Engineer: The target is an orphan protein from Pseudoalteromonas: MLINDFIKQLATELNIGISQSEQGFASVSLDDILVDIQSFKDTLVFYSYIDHFSEQAYEQEQQLKQAMSWTYGWQKSESSIAQLSERFAIQTTQPLSLSFEQLLELLNSHCQLVAQIQQLELQPIQHSQQHAYILP

The starting minibinder is: PPDDIVDFFIEKIREYKNETDPSKRIAILKSLSAILALIMVLDASESEDNEEPVLNSFSRFFGGNPIIFFPNPDYSEIKKYIRALIKELQ

Co-folded model of the target and the binder:
């Protein structure tokens, strides 16, 4: 399925506007969860930012270790927690060869995971603060 | 032997364990986090043609330095090594 066809069908099925940038990013809000959508040639990636990166260095260190530990615990999942920009993000990755219904199911599962993680807090040992950041 | 990604993780974990500056420790962990995100995208790819666009998109997170160089990576196997190495950060 082409990314533009997925975005158009998603907008139609959900009766919403979806913003698109020149860099091939699209953004959609589902039940107050913002999902950024990026495509590569044959891969579709969903991103949702979760809580903020702490301003204290030792808390940032623990947040990064906890995020990597959670990703490790999801061994059979298409999702991971990564630091992207100044925040932590849940990243869900799937082939573009999937059907619209399959992609929509994964999008819904992504949003359910985001909601679940937001309730659990990234609390490694002492403090719970989250910040996803990846800088060029 | 493990590929360049696994060697990168081993080197960075050793640097992390010897580093005392909090900002440098965090920079190391950010690099490791970025490569996990990269590996998830590459593992989902169904063709070799996807690798270059993905690497170009992620190269900015590594200061422009090349990090991955192998002709036919087994990303599922790489993920197993990386998951084991993440335990050493605890």

Analyst: All structures and binding effects here are computed predictions, not measurements.

Engineer: Say whether giving the binder aspartate in place of Ile26, arginine in place of Lys30 and tyrosine in place of Gln90 raises binding.

Analyst: It doesn't; predicted binding falls sharply, with no reliable pose. Ile26 rested against target Ala57 and Gln60, Lys30 against target Phe53, Leu64 and Gln83, and Gln90 hydrogen-bonded to target Ser69. Burying aspartate's charge may be costly, but the three effects are inseparable.

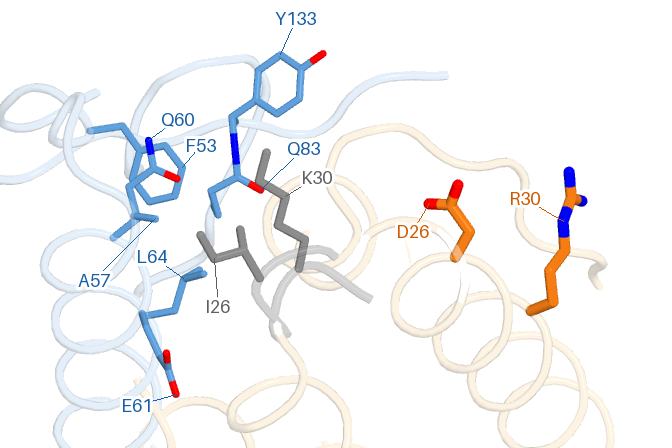
Arg30 and Asp26 overlaid on the earlier pose near target Phe53, Ala57 and Leu64, with old side chains gray, new ones orange and target residues blue. Here and below, any dashes link polar atoms that lie close in one sampled model; the text counts only contacts that most of the models share.

Engineer: Real talk, is isoleucine in place of both Leu36 and Gln90 bad news for binding?

Analyst: No, the predicted news is about neutral. Ile36 keeps leucine's contact with target Met68, and Ile90 touches target Ser69 instead of hydrogen-bonding to it, suggesting that bond is dispensable. The starting design remains the running best.

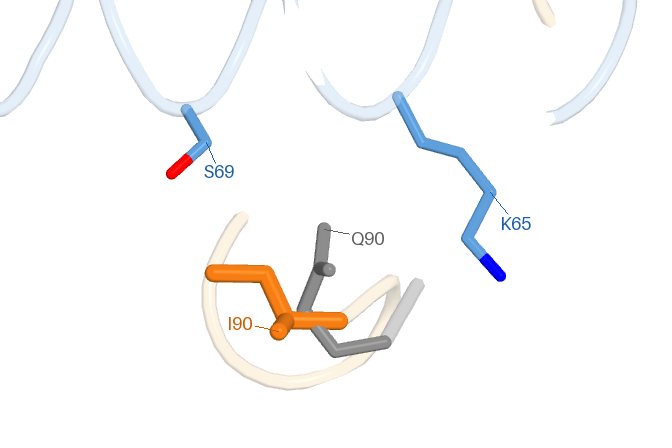
Isoleucine in place of Gln90, beside target Lys65 and Ser69.

Engineer: Are glutamine in place of Ile26 and isoleucine in place of Leu29 gain-of-affinity substitutions?

Analyst: No, together they greatly reduce predicted affinity and leave the pose uncertain. Leu29 lay against target Glu61, Leu64 and Met68. Polarity at 26 or branching near the backbone at 29 could spoil the fit against that target helix.

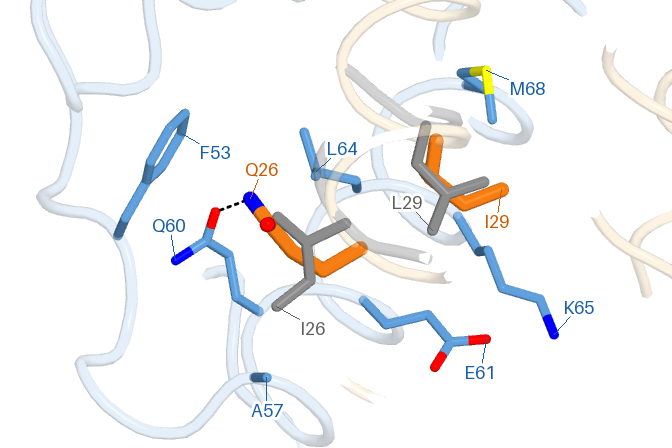
Ile29 and Gln26, with target Ala57, Glu61, Leu64 and Met68.

Engineer: Say whether glutamine in place of Lys30, tyrosine in place of Leu32 and leucine in place of Phe61 raise binding.

Analyst: They don't; they lower modelled binding. Gln30 hydrogen-bonds to target Gln83 but loses target Phe53. Tyr32 settles against target Met68 while binder Leu36 loses it, so the new contacts may merely displace useful ones. Position 61 has no steady contact either way.

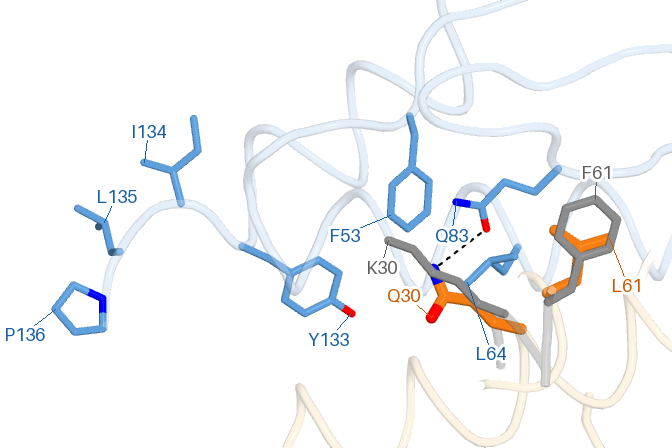
Gln30 and Leu61, with target Phe53, Leu64 and Gln83.

Engineer: Are valine in place of Ile26, isoleucine in place of Val41 and aspartate in place of Asn50 bad news?

Analyst: No, good news: predicted binding rises, and all three enter the running best. Val26 keeps the old contacts and adds target Glu61. Ile41 stays on target Phe40 and Val45, trading Thr93 for Thr43. Asp50 replaces asparagine's hydrogen-bond network with a backbone bond to target Lys41. Better nonpolar fit may outweigh that loss.

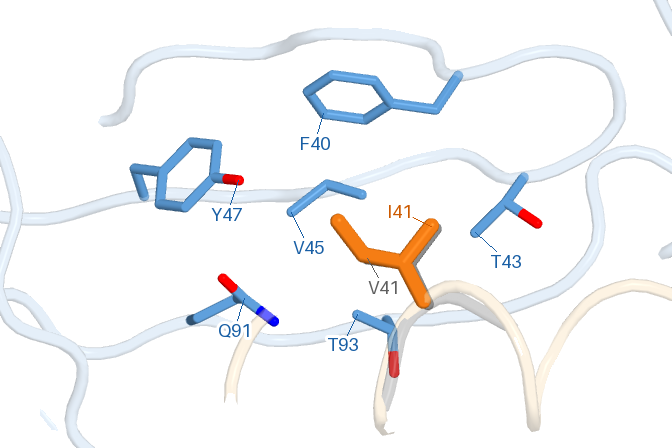
Isoleucine in place of Val41, among target Phe40, Thr43 and Val45.

Engineer: Do arginine in place of Ser23, phenylalanine in place of Ala37 and glutamate in place of Leu89 gain affinity?

Analyst: No, predicted affinity drops steeply, and no dependable pose emerges. Ala37's backbone bonded to target Gln91, perhaps leaving no room for a ring. Glutamate puts charge where Leu89 covered target Met68. Ser23 only grazed target Ala57.

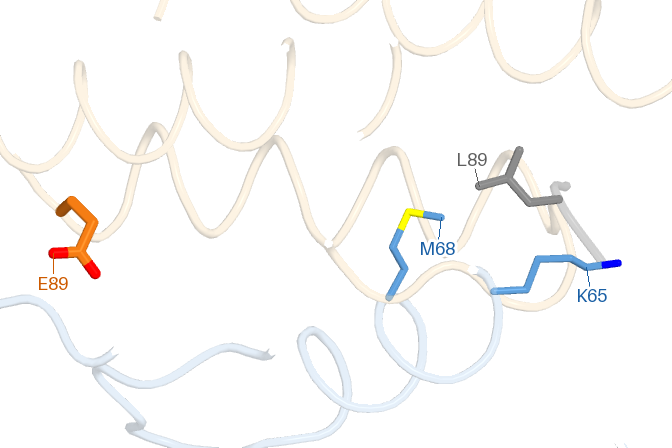
Glutamate in place of Leu89, overlaid on the earlier pose near target Lys65 and Met68.

Engineer: Say whether leucine in place of Ala34 and glutamine in place of Phe62 raise binding.

Analyst: They do in the prediction, and both carry forward. The contacts don't explain why: Leu34 merely brushes target Gln83, and Gln62 gives up phenylalanine's packing against target Tyr47 and Leu84, although binder Phe61 now reaches that leucine.

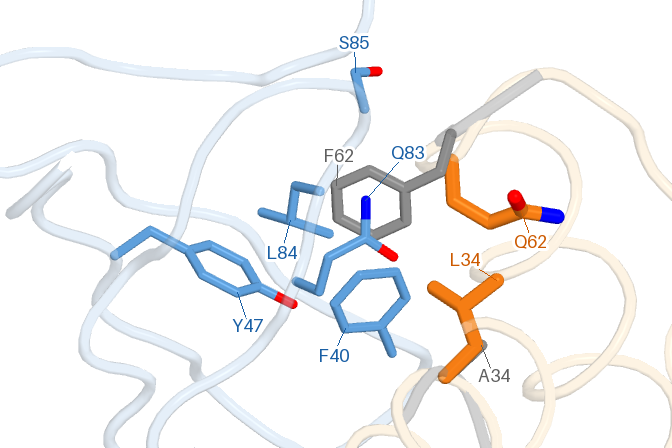
Gln62 and Leu34, with target Tyr47, Gln83 and Leu84.

Engineer: Are isoleucine in place of Val54, glutamate in place of Phe58 and lysine in place of Arg83 bad news?

Analyst: Yes, predicted binding suffers badly. The pose shifts, and these positions lose target Lys41, Phe40 and Tyr72, respectively. Swapping an aromatic contact for a carboxylate at 58 is one plausible cause.

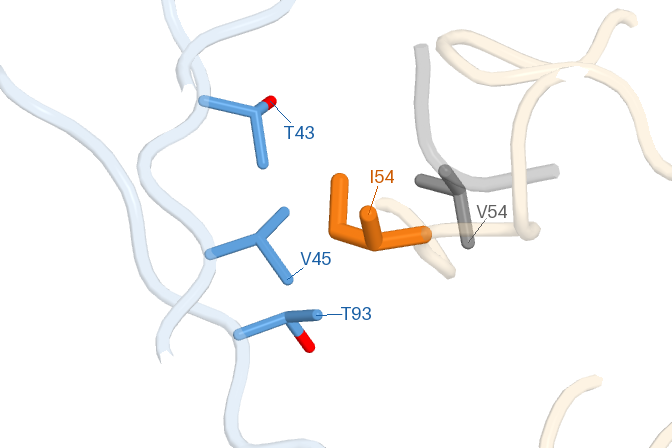
Isoleucine in place of Val54, with the old binder overlaid on the new pose near target Thr43, Val45 and Thr93.

Engineer: Are leucine in place of Met40 and valine in place of Phe61 gain-of-affinity substitutions?

Analyst: No, they sharply reduce computed affinity. Leu40 loses methionine's contacts with target Glu78, Ser80 and Thr93. Phe61 spanned target Phe25, Phe40, Tyr47 and Leu84; valine reaches only Phe40 and seems too small for that largely aromatic patch.

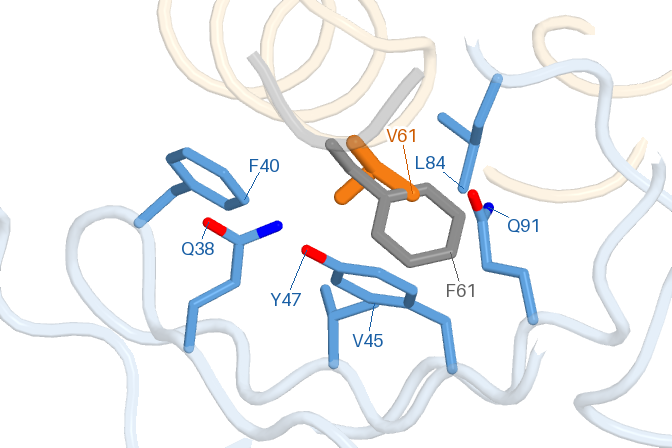
Valine in place of Phe61, with the old binder overlaid on the new pose near target Phe40, Tyr47 and Leu84.

Engineer: Say whether methionine in place of Leu36, lysine in place of Met40 and serine in place of Pro53 raise binding.

Analyst: They don't; predicted binding is far lower. Met36 trades target Tyr72 for Thr71, and Lys40 bonds to the backbone of target Ser77 and Ser79. However, binder Ser57 and Phe61 lose aromatic partners. Removing proline might loosen the loop before their helix.

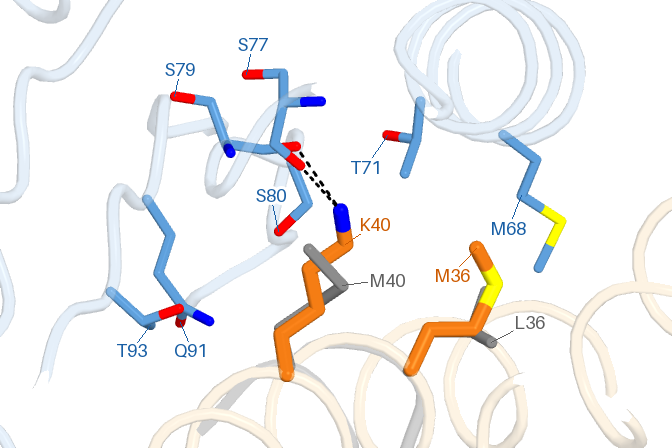
Lys40 and Met36, with target Met68, Thr71, Ser77 and Ser79.

Engineer: Real talk, are phenylalanine in place of Leu36, aspartate in place of Ala37 and glutamate in place of Lys79 bad news?

Analyst: Yes, modelled binding suffers severely. The binder sits differently, and these positions lose their contacts with target Met68, Tyr72 and Gln91. Added bulk or charge may prevent the original close approach.

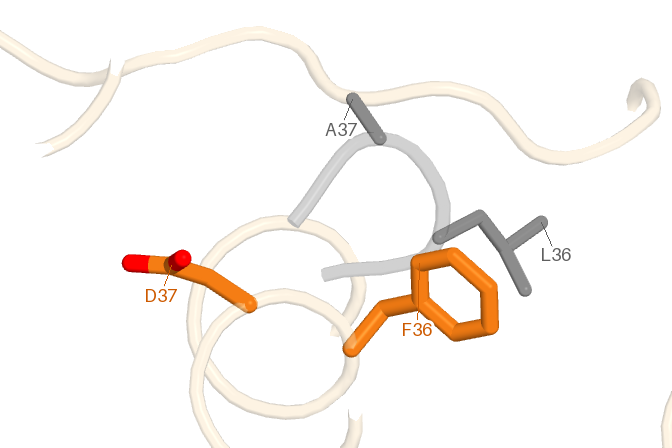
Phe36 and Asp37, with the old binder overlaid on the new pose.

Engineer: Do histidine in place of Ala37 and lysine in place of Met40 gain affinity?

Analyst: No, expected affinity falls a long way. His37 hydrogen-bonds to target Ser80 and Ile81, and Lys40 to target Ser77 and Ser79, but their backbone bonds to target Gln91 and Thr93 disappear. New hydrogen bonds may not repay the cost of stripping water from polar groups.

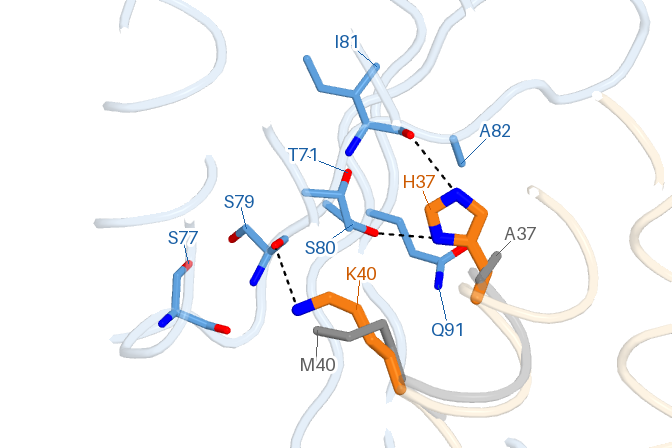
Lys40 and His37, with target Ser77, Ser79, Ser80 and Ile81.

Engineer: Say whether lysine in place of Leu29 and glutamate in place of Asp50 raise binding.

Analyst: They don't; predicted binding plunges, without a trustworthy pose. Leu29 nestled against target Leu64, Met68 and Lys65, where lysine would probably bury charge beside a like charge. Changing Asp50, whose backbone bonded to target Lys41, may also contribute.

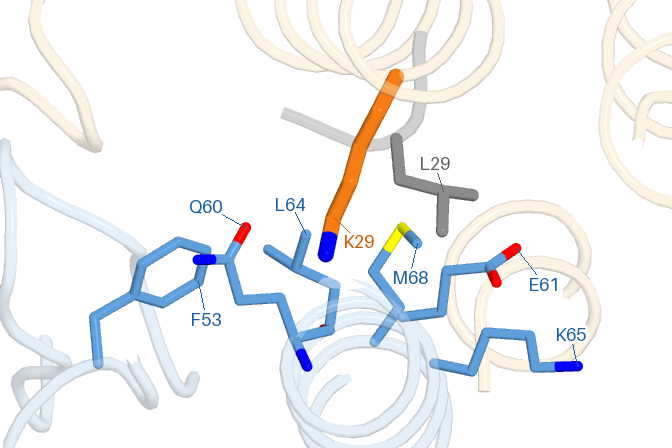
Lysine in place of Leu29, overlaid on the earlier pose near target Leu64, Lys65 and Met68.

Engineer: Are methionine in place of Leu36, lysine in place of Met40 and valine in place of Ser45 bad news?

Analyst: Yes, computed binding suffers heavily. Met36 reaches target Thr71 and Lys40 bonds to the target backbone, but valine lacks the hydroxyl to keep Ser45's bond with target Asp42. Binder Leu29 also loses target Met68. Either loss could matter.

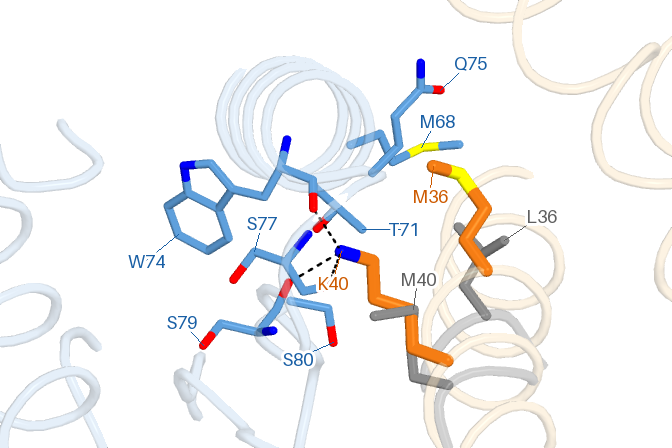
Lys40 and Met36, with target Met68, Thr71, Trp74 and Ser77.

Engineer: Do lysine in place of Tyr16, leucine in place of Met40 and tyrosine in place of Asp49 gain affinity?

Analyst: No, they greatly reduce predicted affinity. Lys16 forms a salt bridge with target Glu61 but approaches target Lys65, which may repel it. Tyr49 forfeits a salt bridge to target Lys41, and Leu40 the backbone bond to target Thr93.

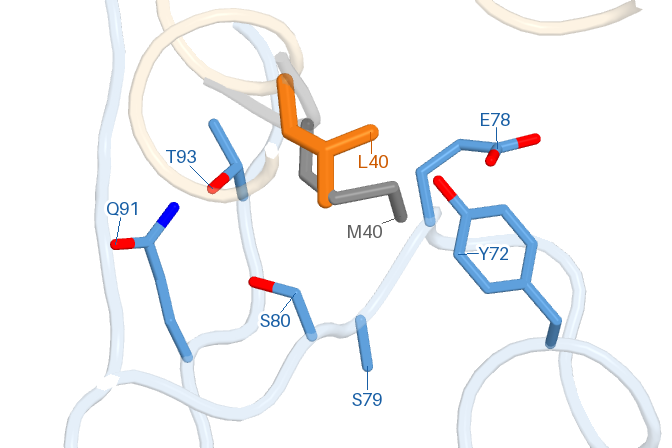
Leucine in place of Met40, beside target Glu78, Ser79 and Ser80.

Engineer: Say whether asparagine in place of Ser33, methionine in place of Leu36 and lysine in place of Met40 raise binding.

Analyst: They do; predicted binding improves, making this variant the running best. Asn33 keeps target Met68 and adds a hydrogen bond to target Ile81's backbone. Met36 lies against target Met68 and Thr71, while Lys40 bonds to the backbone of target Trp74, Ser77 and Ser79. That pair fared badly alongside Ser53 or Val45, so either Asn33 helps, those substitutions hurt, or both.

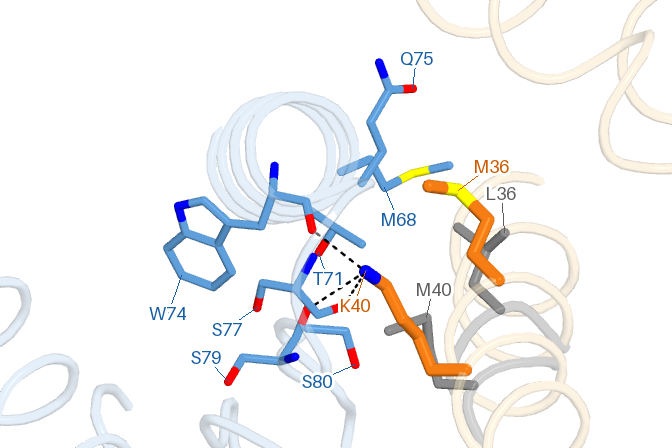
Lys40 and Met36, with target Thr71, Trp74, Ser77 and Ser79.

Engineer: Are valine in place of Ser45, arginine in place of Lys79 and lysine in place of Arg83 bad news?

Analyst: Yes, predicted binding suffers greatly. Val45 and neighbouring Glu46 lose their hydrogen bonds to target Asp42, and binder Asp50 comes close to that like charge. Position 79 still lacks steady contact, and Lys83 rests on target Tyr72, so the loop substitution seems the likeliest cause.

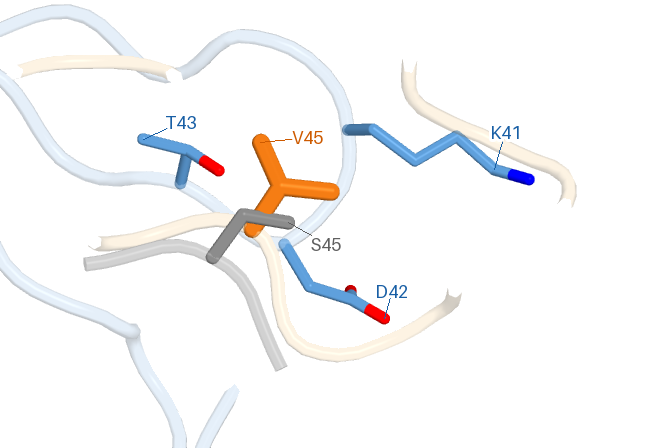
Valine in place of Ser45, near target Lys41, Asp42 and Thr43.

Engineer: Which design is best overall?

Analyst: The one carrying Val26, Asn33, Leu34, Met36, Lys40, Ile41, Asp50 and Gln62. It has a confidently modelled interface and is predicted to bind far better than the start: PPDDIVDFFIEKIREYKNETDPSKRVAILKSLNLIMALIKILDASESEDDEEPVLNSFSRFQGGNPIIFFPNPDYSEIKKYIRALIKELQ

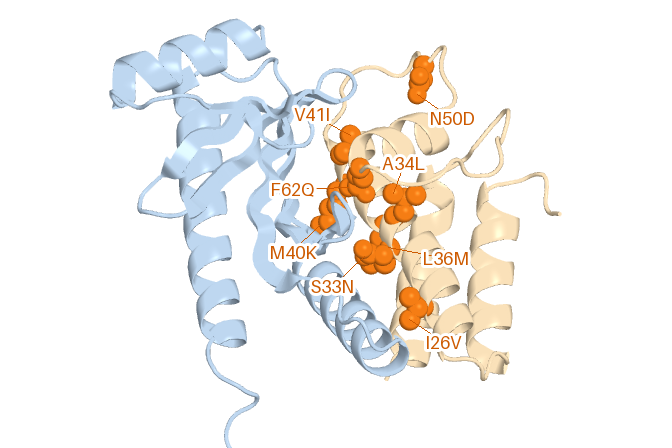
The final complex, with the target pale blue, the binder pale orange and substituted side chains as orange spheres.

Engineer: What does this target want from a binder?

Analyst: The predictions favor nonpolar side chains at binder positions 26, 29, 36 and 89, along the target helix bearing Ala57, Leu64 and Met68. On the target's strands, they favor aliphatic Ile41 and aromatic Phe58 and Phe61 from the binder, gathered around target Phe40.

Polar groups appear suited where they find partners: Ser45 with target Asp42, an aspartate near target Lys41, and Asn33 and Lys40 with the target backbone, though lysine succeeds only in the variant with Asn33 and Met36. In the final model, Gln62 also bonds to target Tyr47 and Gln91.

The predictions favor keeping Ala37 small, and avoiding charge at 26, 29, 58 and 89 and valine at 45 or 61. Every variant combines substitutions, so each single-position preference remains an inference.